The surface covered by this nanobody combines a helical face, carrying leucines and several polar side chains, with a neighbouring patch of strands and loops rich in aromatic residues. It belongs to a DUF3081 domain-containing protein from Shewanella colwelliana.

Target sequence: METQIKFTKALLAYSRVTHCGEKTARGYQFNDVEVWADFDGYTCYMQSGGVTLTLLFHGKFLLEYDSRDKLKRFIRQLDKLAH

Starting nanobody: EVQLLESGGGLVQAGDSLRLSCAASGRTFLTLVMGWFRQAPGKEREFVAAIMVIFRTTYYADSVKGRFTISRDNAKNTVYLQMNSLKPEDTAIYYCAAGSTSDPELWVNEGVYDYWGQGTQVTVSS

Co-folded model of the target and the binder:
Amino acid sequence: METQIKFTKALLAYSRVTHCGEKTARGYQFNDVEVWADFDGYTCYMQSGGVTLTLLFHGKFLLEYDSRDKLKRFIRQLDKLAH
Amino acid sequence: EVQLLESGGGLVQAGDSLRLSCAASGRTFLTLVMGWFRQAPGKEREFVAAIMVIFRTTYYADSVKGRFTISRDNAKNTVYLQMNSLKPEDTAIYYCAAGSTSDPELWVNEGVYDYWGQGTQVTVSS
């Protein structure tokens, strides 16, 4: 399931939220997807529906989720945003 | 459908500085990496510098390290190339380029950049 996430697709989704979304205290929000970066910009985060995707500048990512249904929904949101 | 417009080129003397700008418009969320290439008369176009617009990662050609700095204005979809200690061999048309790759090993390769500006002339006299 985690192998269905491609790093470039996630970055395009992140980029979409920063371009189309509204500013928040820590980043940007578009629909129910929030994105933000850490202080130095080497780590970026995307969060929606109880799923957090951490994007690292070396091209690796980490996922935090508590159900496969939430992860499947999150992946569909990434696909829509990157399209 | 990304448009890139370079500005800031000109005629300067050796040792001078110059700052190039590249403004992106259109579907700018597609521009994950932006970079600069240059083409001197009679030579092939060569990589100069690139920046990943989401992360703060940059890469420079050896010939410009320590003299040129690439940077980005997060609010304006604009990338800059600050060129210091200019030499006559820096004379070239400078092209802005943008692509969707996240792999820094590919940033020197023209083939990963889908969008290109028209170029701006930099001439450094001795």

All structures and binding outcomes here were computed, with no experimental measurements behind them. Numbering runs sequentially along each chain, without an antibody scheme. Mutations always refer to the nanobody, and each step was built on and compared with the current lead, initially the starting design.

The first step was T28Y/M52I/T57V. T28 in CDR1 had hydrogen-bonded to target H19, while M52 and T57 in CDR2 lay against target L11 and Y42, respectively. The variant was predicted to bind far worse and was dropped. It had no reliable pose, so the cause remained unclear.

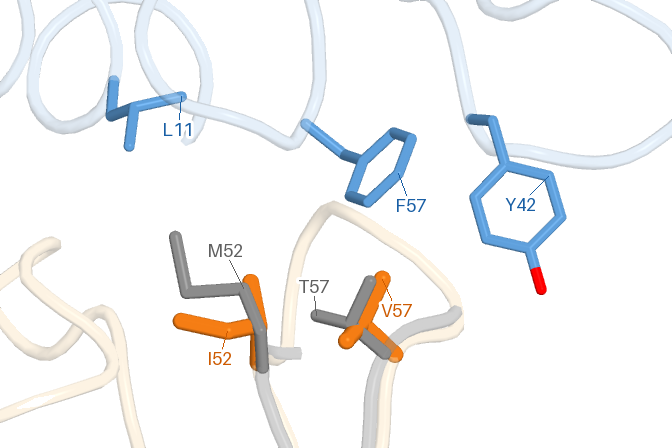
T57V and M52I with target L11, Y42 and F57; old side chains are gray, new ones orange and target residues blue. Each close-up shows one of several predicted models, with close polar atoms joined by dashes; a bond that most other predictions lack is treated as absent in the text.

Next came F29Y/R56P/G111S. F29 had rested on target S15, R16 and H19, with a backbone hydrogen bond to S15. R56 only grazed target F39, D40 and G41, and G111 in CDR3 had no lasting contact. Predicted binding improved, making this the current lead. Y29 kept the old contacts and reached target C20, P56 settled against target Y42, and S111 stayed clear. The added packing may have helped, with proline perhaps also stiffening CDR2.

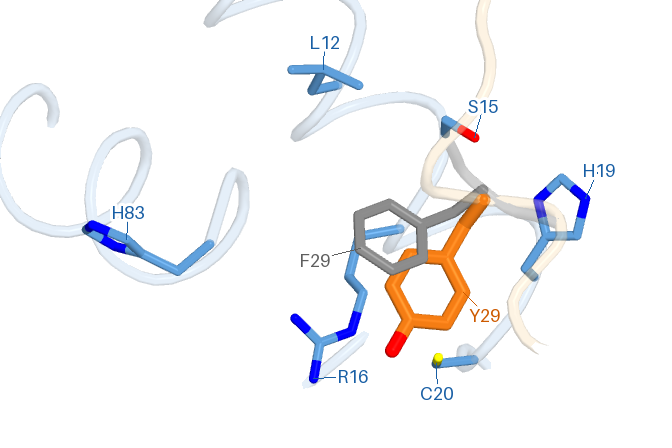
F29Y with target S15, R16, H19 and C20.

Y29D/L30Y/P56E replaced the ring on the helix, a leucine that skimmed target L12, and the proline on target Y42. This was predicted to bind far worse. No dependable pose emerged, but putting carboxylates at two packing positions plausibly cost nonpolar contact.

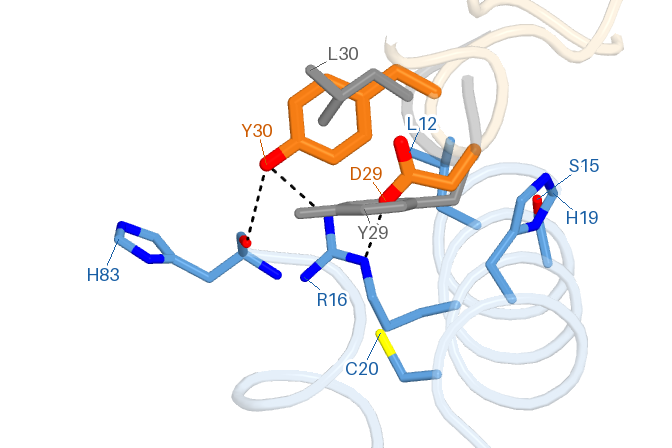
Y29D and L30Y with target L12, S15, R16 and H19.

Y29H/L32N/I54N/F55K changed Y29 along with L32, which touched target L11 and L12, and I54, which touched target L11 and Y14. F55 had nestled among target F7, L11, Y42, T43, C44, L55, L56 and F57. The prediction was for much worse binding, and the model could not place the nanobody confidently. Polar and charged groups probably suited these oily surfaces poorly.

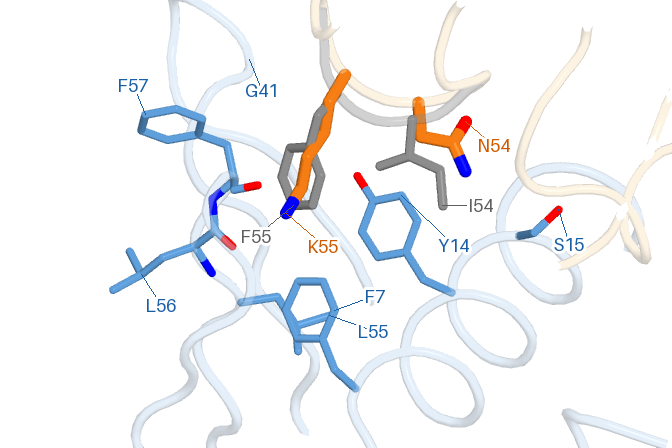
F55K and I54N, overlaid on the earlier design's pose, with target F7, Y14, L55 and F57.

Y29M/L30F/F55I exchanged the rings on the helix and in that pocket, plus the leucine near target L12. It too was predicted to bind far worse. F30 gained packing on L12, but M29 lost its packing on target S15 and C20, and I55 no longer reached target F7, L11, T43 or L56. Hydrophobicity apparently could not make up for a ring's size and shape.

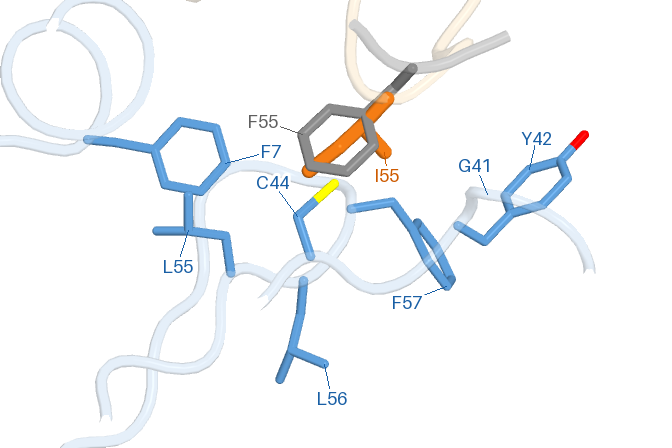
F55I with target F7, Y42, C44, L55 and F57.

In CDR3, S100Q/S102T/D103E altered a serine that brushed target T8 and L12, another that touched target F7 and hydrogen-bonded to T8, and an aspartate with no stable contact. The trio was predicted to bind better and became the current lead. Q100 lay against L12, and T102 against target F7 and L11, while E103 stayed clear. The larger side chains may have covered the helix well enough to offset losing both the T8 bond and nanobody M52's contact with L11.

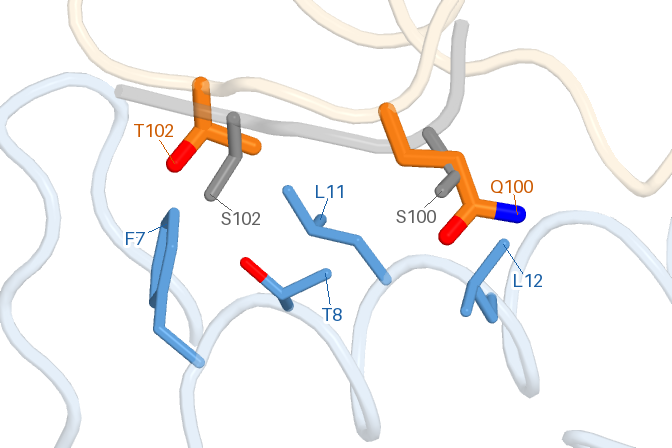
S102T and S100Q with target F7, T8, L11 and L12.

Y29N/P56F/Q100F then replaced residues resting on the target's S15 to C20 stretch, Y42 and L12, respectively. Predicted binding was far worse, with no trustworthy pose. Losing the ring at 29 or crowding by the new phenylalanines could each have been responsible.

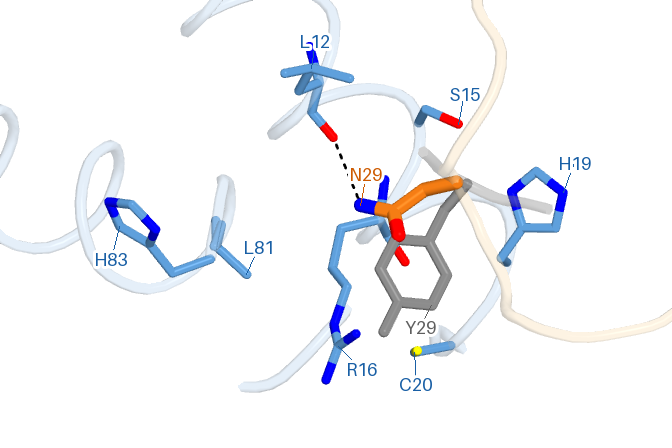
Y29N with target S15, R16, H19 and C20.

T31Y/P56V/T57V involved the proline on target Y42 and two threonines that only just met target S15 and F57. The variant was predicted to bind about as well as the current lead, which stayed. V56 packed against target G41 and Y42 and formed a backbone-to-backbone hydrogen bond with G41. V57 met target F57 and Y31 grazed target L12, but nanobody T102 lost target L11. Gains and losses may have cancelled. Valine's acceptability at 57 also hinted that the first step's trouble lay in T28Y or M52I.

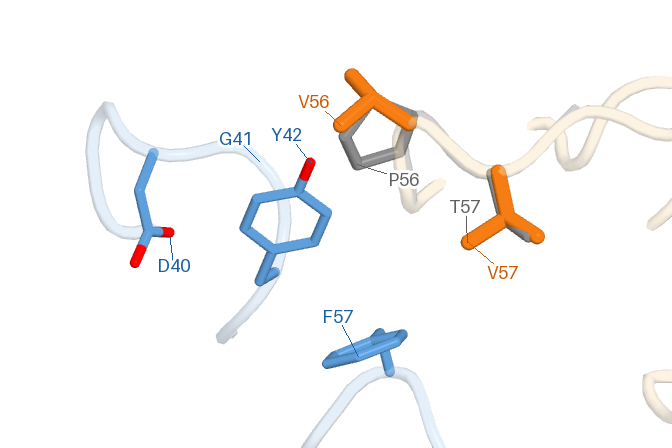
P56V and T57V with target G41, Y42 and F57.

T31R/F55W/T57R changed the same lightly engaged threonines and the phenylalanine in the pocket. This combination was predicted to bind worse. W55 kept most pocket contacts and hydrogen-bonded to the backbone of target G41, R57 lay on target F57, and R31 brushed target H19. However, nanobody T28 lost its bond to H19, so the cost may have arisen outside the pocket.

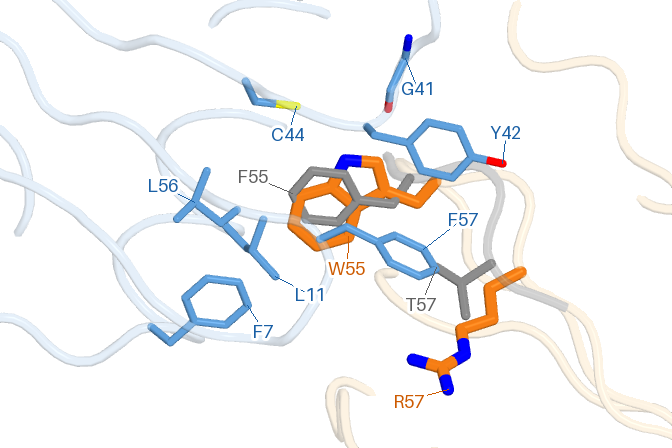
F55W and T57R with target F7, G41, Y42 and F57.

With F55L/P56R/Q100A, the pocket ring changed alongside the residues on target Y42 and L12. Binding was predicted to be far worse. Nanobody L55 retained only target F7, T43 and C44, R56 merely skimmed target D40 and G41, and A100 lost L12. New contacts from I54 to target S15 and T102 to target T8 seemingly could not repay the missing packing.

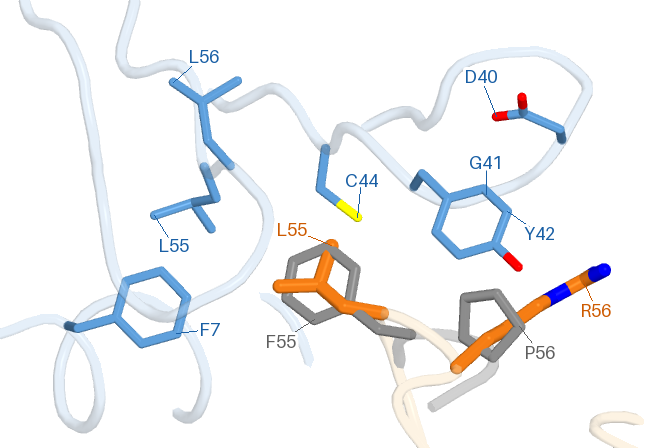
F55L and P56R with target F7, D40, G41 and C44.

R27G/Y29S/F55I removed an arginine that grazed target H83, together with the rings on the helix and in the pocket. The result was predicted to bind far worse and lacked a credible pose. Shrinking both aromatic side chains likely left too little to seat the nanobody.

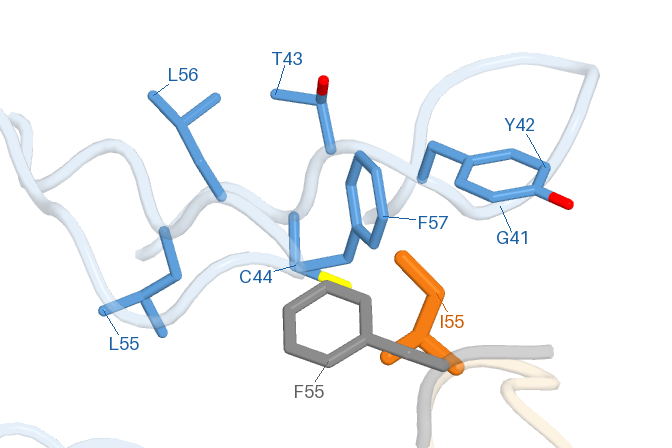
F55I, superimposed on the earlier design's pose, with target Y42, C44, L55 and F57.

T31V/L106R/E110P/V112A changed a threonine lightly touching target S15 and three CDR3 residues with no persistent target contact. It was predicted to bind better and took over as the current lead. V31 still only brushed S15 and the others stayed clear, so their contacts did not explain the gain. In this model, Y29 no longer packed on target C20, nor F55 on target T43, while P56 also met target G41.

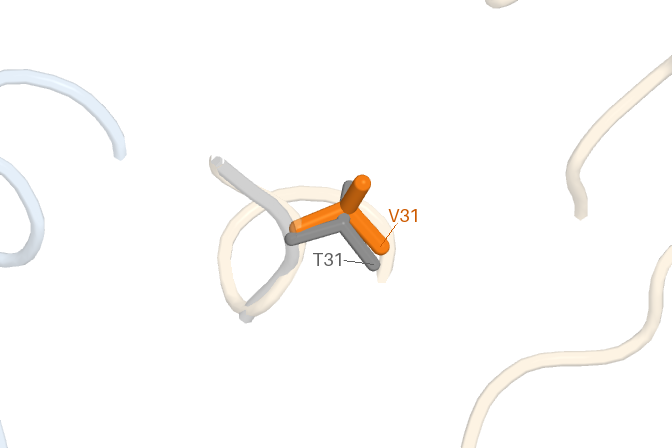
T31V, with no target residue near enough to be drawn.

Y29P/L32T/I54V addressed the helical face, where Y29 covered target S15, R16 and H19, L32 touched target L11 and L12, and I54 touched target L11 and Y14. Predicted binding became far worse. T32 and V54 kept their partners, V54 added target C44, and T102 gained target T8, but P29 lost all steady contact. That made proline the likeliest cause, since it lacks both an aromatic ring and a backbone NH.

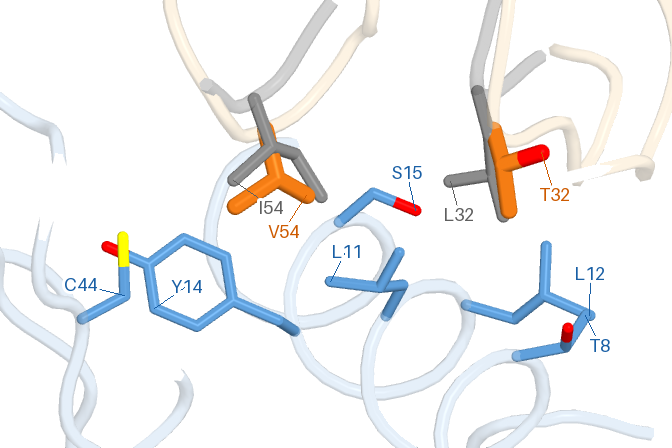
I54V and L32T with target L11, L12, Y14 and C44.

V53T/F55G/P56R/Q100T altered a valine without lasting contact, the pocket phenylalanine, the proline on target G41 and Y42, and the glutamine on target L12. This was predicted to bind much worse. R56 packed on target D40 and Y42 and hydrogen-bonded to D40's backbone, and I54 gained target S15. Yet G55 only grazed G41, T100 lost L12 and T53 remained clear. The emptied pocket probably outweighed the additions.

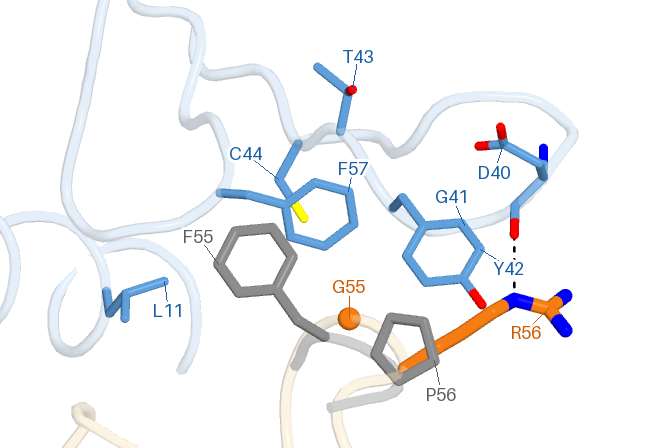
F55G and P56R with target D40, G41, Y42 and F57.

Y29I/I54F/F55I/Q100E replaced the rings on the helix and in the pocket, the isoleucine on target L11 and Y14, and the glutamine on target L12. The computed outcome was far worse binding, without a convincing pose. A ring at 54 apparently could not rescue this combination.

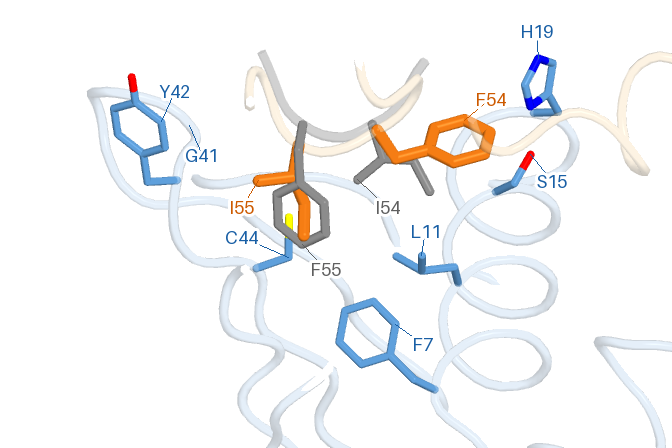
F55I and I54F with target F7, L11, Y42 and C44.

R27L/Y29I/V31I/P56V changed residues that skimmed target H83 and S15, the tyrosine on the helix, and the proline on target G41 and Y42. It was predicted to bind far worse. V56 again bonded to G41's backbone, but L27 and I31 made no steady contact. I29 kept the backbone bond to S15 while losing its packing there, and framework residue N77 lost its hydrogen bond to target H19. Since V56 had been tolerated earlier, the CDR1 mutations were the likelier cause.

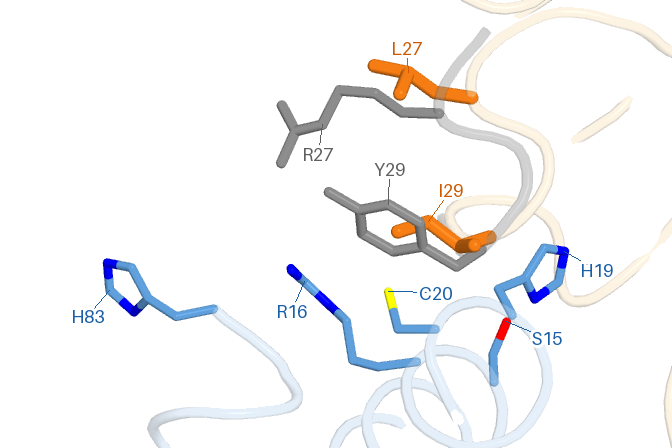
Y29I and R27L with target S15, R16, H19 and H83.

The best design overall carried F29Y/R56P/G111S, S100Q/S102T/D103E and T31V/L106R/E110P/V112A. It had a confidently modelled interface and was predicted to bind far better than the start.

Final nanobody: EVQLLESGGGLVQAGDSLRLSCAASGRTYLVLVMGWFRQAPGKEREFVAAIMVIFPTTYYADSVKGRFTISRDNAKNTVYLQMNSLKPEDTAIYYCAAGQTTEPERWVNPSAYDYWGQGTQVTVSS

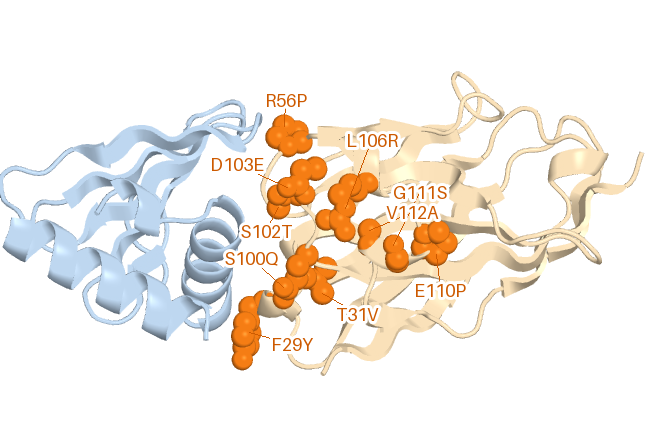
The whole final complex, with the target pale blue, the nanobody pale orange and side chains that differ from the start as orange spheres.

Although no mutation was tested alone, the predictions favored two aromatic anchors: phenylalanine at nanobody position 55, in the pocket of target F7, L11, Y42, C44, L55, L56 and F57, and tyrosine at 29, across target S15, R16 and H19. Between them, they favored hydrophobic L32 and I54 over target L11, L12 and Y14, with CDR3's Q100 and T102 covering target L12 and F7. A compact proline or valine at 56 suited target G41 and Y42, and the favored designs kept polar T28 and N77 hydrogen-bonded to target H19. They argued against smaller, aliphatic or charged replacements for either anchor, and against giving up central packing or the H19 bonds for extra contacts at the rim.